Antibody variants against a VapC45 PIN like domain-containing protein

The target was a VapC45 PIN like domain-containing protein from Pseudomonadota.

Target sequence: MNFLIDNNLPPAIVRALNELTKCEGHSVVSLRERFPANAADIDWVTHLKKEGGWAVVSQDKFSKGDAERFAFRECGLPIFCLARQWWQMNYWNKAENLVRWWPSITEQALLVKGGAAFRVPWRFSATGKFQQLKI

Starting antibody Fv: VH: QVQLVQSGAEVKKPGSSVKVSCKASGGSSSDNTYSWVRQAPGQGLEYLGWIFTYFGSSKYNEKFKGRVTITADKSTSTAYMELSSLRSEDTAVYYCAREDRGSYDGFDLLYWGQGTMVTVSS VL: DVVMTQSPLSLPVTLGQPASISCRSSQSVDEYDGEIYLYWFQQRPGQSPRRLIYKVSNRSSGVPDRFSGSGSGTDFTLKISRVEAEDVGVYYCMQEHKLLGTFGQGTKLEIK

Computed backbone of the complex, before any changes:
């Protein structure tokens, strides 16, 4: 399955994660490396929906206006929203925490049908269960 | 059933520092977020900052301009708040607070310590 | 900077009557993951604060159902359907803003 990570995470972390997840048949790419820097959210989300087999990891896409939230809900992609406390983590802590959560994120993404959004907590849980967001 | 027990009252001179401790007992020993809140006599609550013990990451209220430092010792389940360059207006009761479940509610403030009176007088 | 303004600051209430406390934010309260992180705390005389309500309307464990929270945007309300003697104290609202808590100035509830 293919994952898009938005511009809030350093591309170097995304590229390292891509090397780690290849063995499980997944890929991950950063938004700024896949689409033009000025691409509107509705445009690239719509493009990924047409390609199929995509999920999105976003640090704070649902803190913005209702139009942006509506676009993500209606696109039919699995969306993993990193909890707001991830912003306080430094570079290496973000990298560590993303790798710890990654197997659970990929597992959940394969189980989801339609447009569903999930919170990825900042505190890792070995059970790996996600809260589904109402958006 | 988390209990937060804070260190005892302190009397300080202006310009000195104070370090208040907050020891957690009972409940889960998992990593958590500890918050610090103060209350000047007859006044309201004022949020100082927090620490997430797993990464040691913290955030402070900008009003204190680097005078506050929040730390933790995970091995003893103890959080600390240090306030430097004390002023008379820093006279307050200092509370620690903690979440019950730390997965996403870092500002839960569910469990509160008994408070520590810090008096700054010349 | 965000400012939380409570109204009234002093609330004398007859025992058994309803009470309502308003909390207004100087700007729309931040929303994260479809959730609004707005809280209500009670501080009884001589005690530490106690969380009553989290995320606008959720009662903490052990909080009587006579307490309810509501609101959105900039305006939030704590209601007590029937005030009891044990409800005497100061009530604070708090929001999360930029990963820090911001308290209102407090509302002192008294039995008249």
């Amino acid at each position: 399955m293919n994952f898009l990570i938005d511009n809030n995470l350093p591309p170097a972390i995304v590229r390292a994660l891509n090397e780690l997840t290849k063995c499980e048949g997944h890929s991950v790419v950063s938004l700024r490396e896949r689409f033009p820097a000025n691409a509107a959210d509705i445009d690239w989300v719509t493009h990924l929906k047409k390609e199929g087999g995509w999920a999105v990891v976003s640090q704070d896409k649902f803190s913005k206006g209702d139009a942006e939230r509506f676009a993500f809900r209606e696109c039919g992609l699995p969306i993993f929203c990193l909890a707001r406390q991830w912003w306080q983590m430094n570079y290496w802590n973000k990298a560590e925490n993303l790798v710890r959560w990654w197997p659970s994120i990929t597992e959940q993404a394969l189980l989801v049908k339609g447009g569903a959004a999930f919170r990825v907590p900042w505190r890792f849980s070995a059970t790996g269960k996600f809260q589904q967001l109402k958006i | 059933q988390v209990q937060l027990v804070q260190s005892g009252a302190e009397v300080k001179k202006p310009g000195s520092s104070v370090k208040v401790s907050c020891k957690a007992s009972g409940g889960s020993s998992s990593d958590n977020t500890y918050s610090w809140v103060r209350q000047a006599p007859g006044q309201g609550l004022e949020y100082l900052g927090w620490i997430f013990t797993y990464f040691g990451s913290s955030k402070y209220n900008e009003k204190f301009k680097g005078r506050v430092t929040i730390t933790a010792d995970k091995s003893t389940s103890t959080a600390y708040m240090e306030l430097s360059s004390l002023r008379s207006e820093d006279t307050a009761v200092y509370y620690c607070a903690r979440e019950d479940r730390g997965s996403y509610d870092g500002f839960d403030l569910l469990y509160w310590g008994q408070g520590t009176m810090v008096t700054v007088s010349s | 900077d965000v400012v939380m303004t409570q109204s009234p600051l002093s609330l004398p209430v007859t025992l058994g009557q309803p009470a309502s406390i308003s909390c207004r934010s100087s700007q729309s309260v931040d929303e994260y993951d479809g959730e609004i992180y707005l809280y209500w705390f009670q501080q009884r005389p001589g005690q530490s604060p106690r969380r009553l309500i989290y995320k606008v309307s959720n009662r903490s464990s052990g909080v009587p159902d006579r307490f309810s929270g509501s609101g959105s945007g900039t305006d939030f309300t704590l209601k007590i359907s029937r005030v009891e003697a044990e409800d005497v104290g100061v009530y604070y609202c708090m929001q999360e803003h930029k990963l820090l808590g911001t308290f209102g100035q407090g509302t002192k509830l008294e039995i008249k």

Nobody measured binding here; every structure and outcome came from a computational prediction.

The first variant combined Y to K at position 104 in heavy CDR3 with E to R at position 35 in light CDR1, numbering each chain sequentially. It came out behind the starting design in the prediction. Both original residues had brushed the target's R119, and the variant could not be placed reliably. New positive charges near an arginine may have been unwelcome, though neither was tested alone.

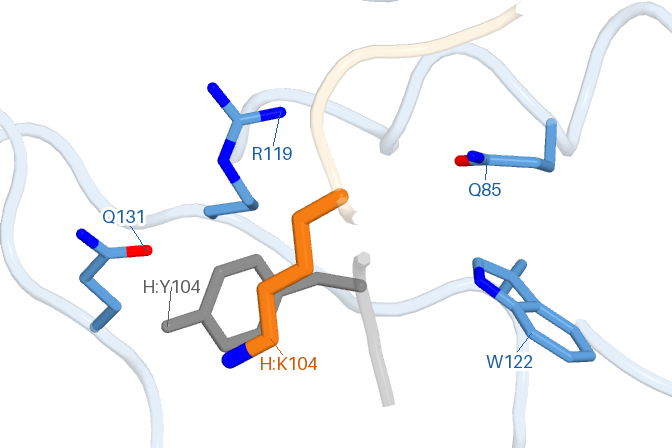
Heavy Y to K at position 104, with the old side chain gray, the new one orange, and target Q85, R119, W122 and Q131 blue. Dashes in these pictures mark polar contacts in a single prediction; the description keeps to bonds found in a majority of the models.

Next came G to D at position 102 in heavy CDR3, with L to G at position 99 in light CDR3. This pair also fell behind. Heavy G102 had made no lasting contact, whereas light L99 had rested against target R84, support that glycine cannot supply. No dependable binding arrangement emerged, so the cause stayed open.

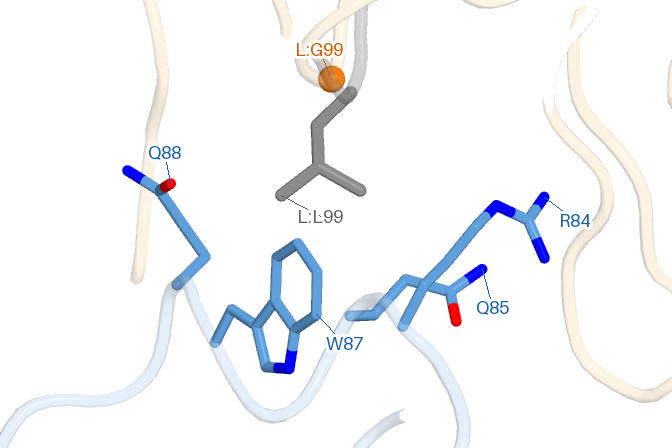
Light L to G at position 99, overlaid on the earlier pose beside target R84, Q85, W87 and Q88.

F to N at position 55 in heavy CDR2, paired with S to H at position 103 in heavy CDR3, came out behind. Heavy F55 had lain across target M89, N93, E96 and N97, while heavy S103 had only grazed target R123. The variant's placement was uncertain, perhaps because a small polar amide could not replace a broad ring.

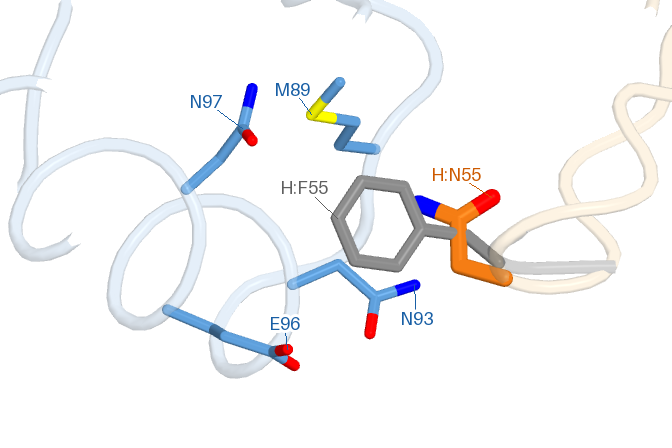
Heavy F to N at position 55, overlaid on the earlier pose beside target M89, N93, E96 and N97.

Another variant joined heavy F to Y at position 55 with D to G at position 33 in light CDR1. The prediction put it behind, leaving the starting design as the incumbent. Light D33 had formed a salt bridge with target R119 and touched L133. With no trustworthy pose for the variant, either the missing carboxylate or the added tyrosine hydroxyl could have been responsible.

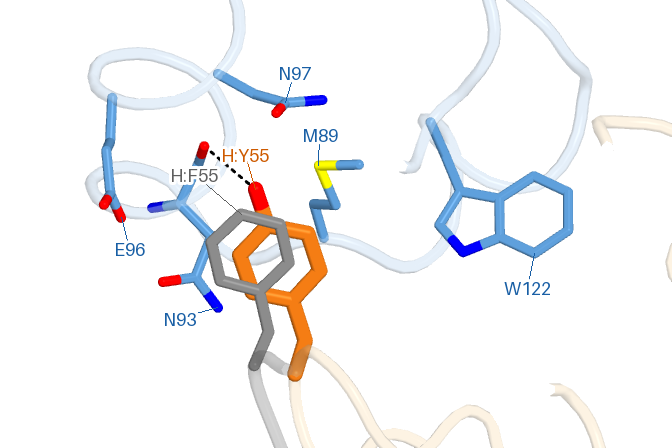
Heavy F to Y at position 55, with target M89, N93, E96, N97 and W122.

F to M at position 52 in heavy CDR2 came with L to A at position 110 in heavy CDR3. The pair came out ahead and became the incumbent. The phenylalanine had leaned on target W122 and R123; methionine kept W122 and reached Q85 and M89. Heavy D31 gained packing against target R123, although heavy Y54 lost its hydrogen bond to target R100. A flexible hydrophobic chain may have fitted better here. Heavy position 110 had no stable target contact before or after, but an indirect contribution remained possible.

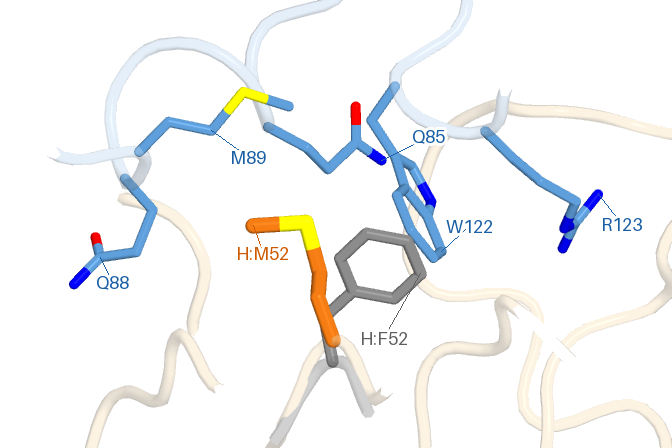
Heavy F to M at position 52, with target Q85, Q88, M89, W122 and R123.

On that background, R to E at position 101 in heavy CDR3 moved ahead in the prediction and was kept. The arginine had pressed against target R123, putting positive charges side by side. Glutamate preserved the backbone hydrogen bond to R123 without forming a salt bridge, so relief of repulsion was the likeliest explanation. Contacts with target Q88 also shifted, from heavy S58 and K59 to heavy S57 and light L99.

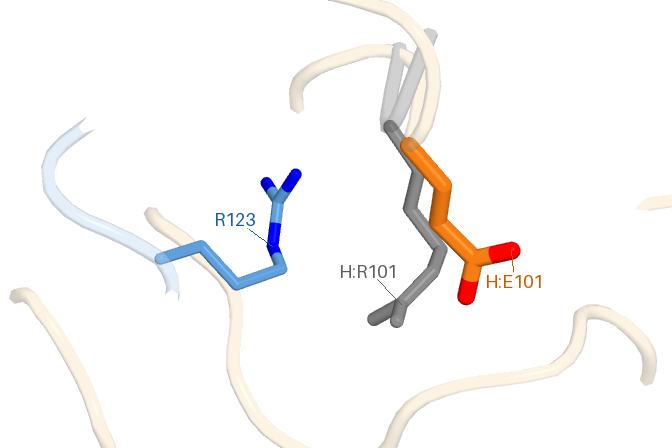
Heavy R to E at position 101, beside target R123.

Then came T to A at position 33 in heavy CDR1, which came out ahead and joined the incumbent. Threonine had only skimmed target W122, while alanine settled against it. Heavy E99 also gained contact with that tryptophan, heavy F55 with target E96, and heavy D105 with target A83. Trimming a branched, polar side chain apparently let the surfaces sit closer.

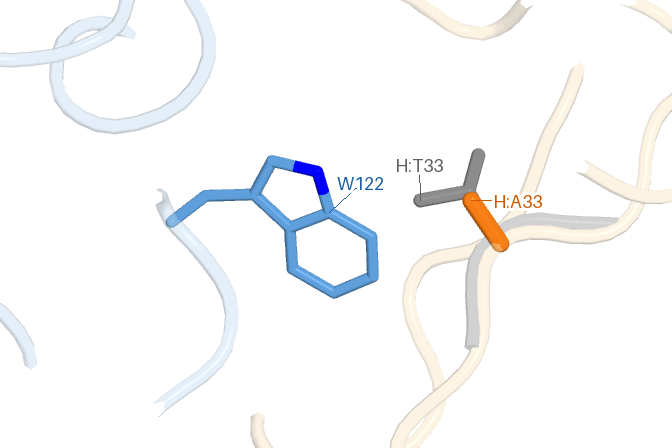
Heavy T to A at position 33, beside target W122.

Heavy E to W at position 101 landed behind the incumbent. Tryptophan lay against target R123, but the backbone hydrogen bond from this position disappeared, with heavy D100 making one instead. Heavy F55 also lost touch with target E96. The bulky ring may have disturbed the fit more than its packing repaid.

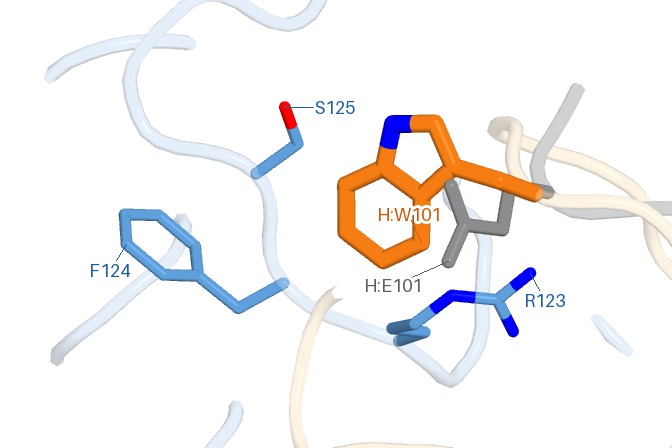
Heavy E to W at position 101, with target R123, F124 and S125.

With heavy Y to W at position 104, the prediction was about level, and tyrosine stayed. By now that tyrosine was nestled against target R119, P121, F130 and Q131. Tryptophan exchanged R119 for K129 and kept the rest, suggesting room for a larger ring but little reward.

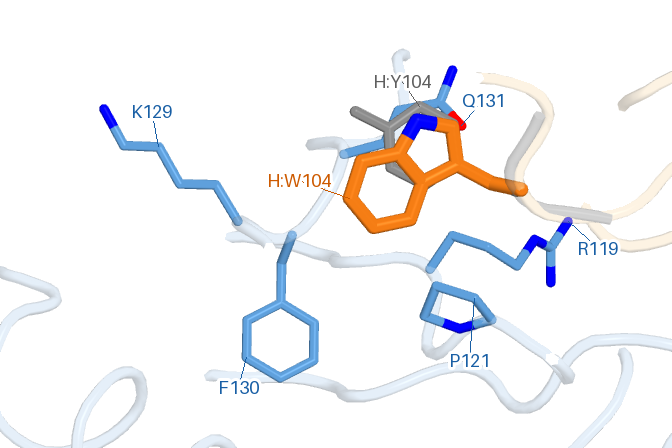
Heavy Y to W at position 104, with target R119, P121, K129, F130 and Q131.

Heavy E to Q at position 101 ran roughly even with the incumbent and was not adopted. Glutamine made only glancing contact with target R123, without the backbone hydrogen bond. That a neutral residue did about as well suggested that removing the arginine had mattered more than adding an acid or keeping that bond.

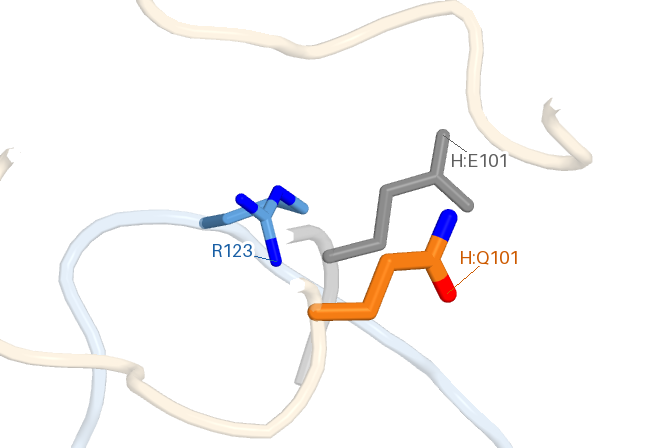
Heavy E to Q at position 101, beside target R123.

Heavy Y to L at position 104 also came out about level, leaving the incumbent unchanged. Leucine still met target R119, P121 and Q131, though it gave up F130. An aromatic ring seemed dispensable when another sizeable hydrophobic group covered the patch.

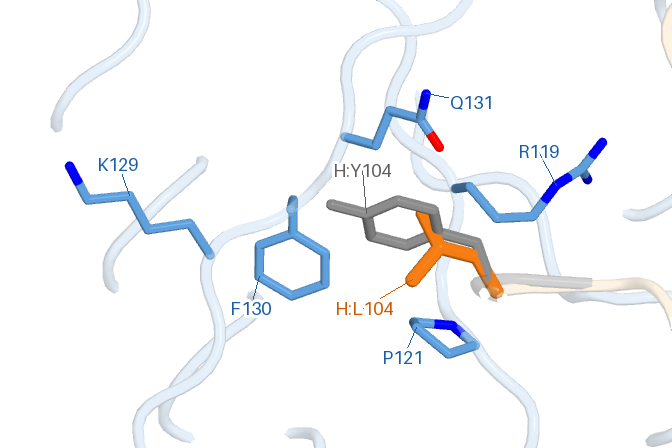
Heavy Y to L at position 104, with target R119, P121, K129, F130 and Q131.

The heavy mutation M to H at position 52 came out far behind in the prediction. Histidine retained target W122 but lost Q85. Heavy S57 lost its hydrogen bond to the backbone of target Q88, and heavy E99 its packing against W122. New contacts, including a salt bridge from heavy D31 to target R100, did not compensate. A rigid, polar ring probably suited this spot poorly compared with hydrophobic methionine.

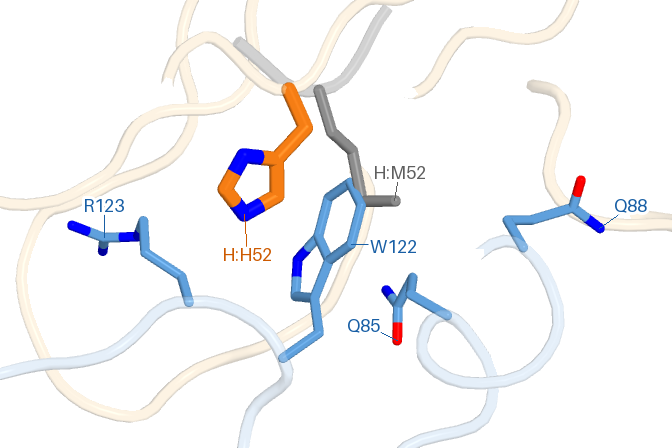
Heavy M to H at position 52, with target Q85, Q88, W122 and R123.

D to E at position 31 in heavy CDR1 roughly tied with the incumbent, so aspartate remained. The longer acid kept the backbone hydrogen bond to target R123, moved its packing from R123 to W122, and formed a salt bridge with R100. Meanwhile heavy A33 slipped off target W122 and light E96 lost packing against target R84, so gains and losses may have cancelled.

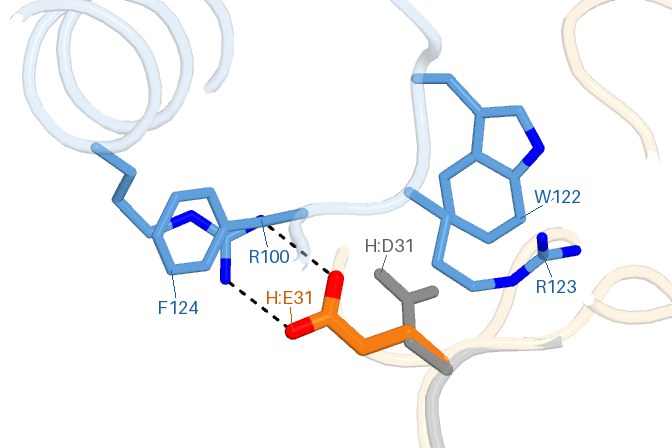
Heavy D to E at position 31, with target R100, W122, R123 and F124.

E to W at position 99 in heavy CDR3 fell behind. Glutamate had lain against target W122 and R123 and formed a salt bridge with the latter. Tryptophan touched Q85 and W122 but let go of R123. Extra aromatic surface seemed a poor trade for that charge pair.

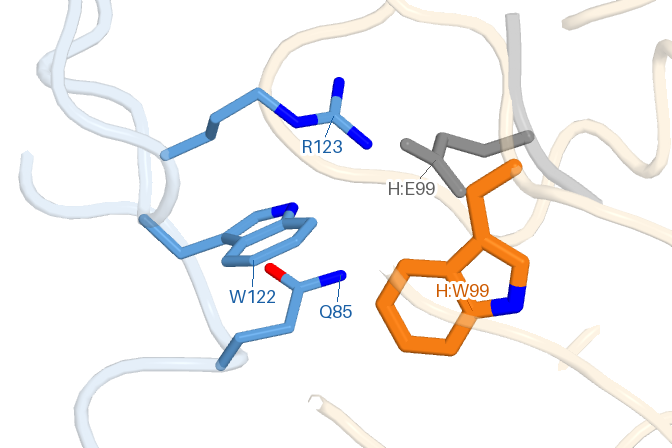
Heavy E to W at position 99, with target Q85, W122 and R123.

For F to V at position 107 in heavy CDR3, the prediction placed the variant behind. Phenylalanine had reached target Q85, whereas valine found no consistent partner. Heavy E99 and D105 also lost packing against target R123 and A83, respectively, suggesting that the ring had helped position its loop.

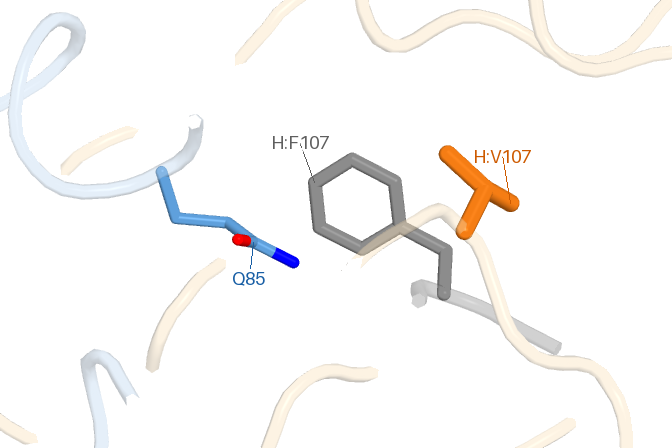
Heavy F to V at position 107, beside target Q85.

The best design overall came out far ahead of the start, with a confidently predicted interface. Its mutations were all in the heavy chain: T to A at position 33, F to M at position 52, R to E at position 101 and L to A at position 110.

Final design: VH: QVQLVQSGAEVKKPGSSVKVSCKASGGSSSDNAYSWVRQAPGQGLEYLGWIMTYFGSSKYNEKFKGRVTITADKSTSTAYMELSSLRSEDTAVYYCAREDEGSYDGFDLAYWGQGTMVTVSS VL: DVVMTQSPLSLPVTLGQPASISCRSSQSVDEYDGEIYLYWFQQRPGQSPRRLIYKVSNRSSGVPDRFSGSGSGTDFTLKISRVEAEDVGVYYCMQEHKLLGTFGQGTKLEIK

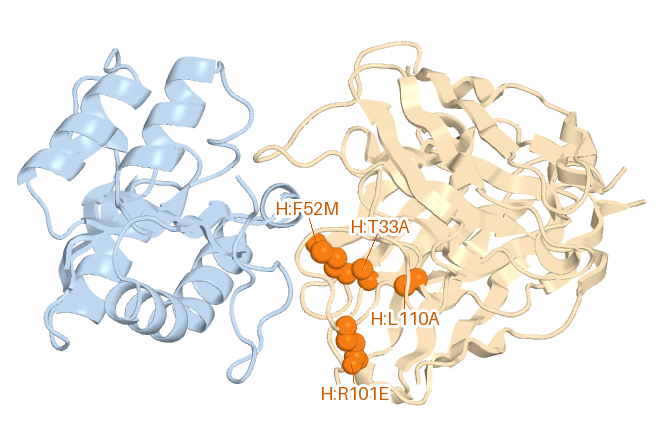
The final complex, with the target pale blue, the binder pale orange and the changed side chains as orange spheres.

The predictions favored a close fit around target W122 and Q85, with a small residue at heavy 33, flexible methionine at heavy 52 and a large ring at heavy 107. They also favored acids facing the target's arginines: heavy E99 at R123, heavy D105 and light D33 at R119, and light E96 at R84, although only heavy E99 was tested alone. Aromatic heavy Y54 and F55 covered the target helix around E96, and light Y32 and L99 lay against target R84. There was latitude for either acid at heavy 31, glutamate or glutamine at heavy 101, and tyrosine, tryptophan or leucine at heavy 104. For predicted binding, the things to avoid were arginine at heavy 101, tryptophan at heavy 99 or 101, a short side chain at heavy 107 and, especially, histidine at heavy 52.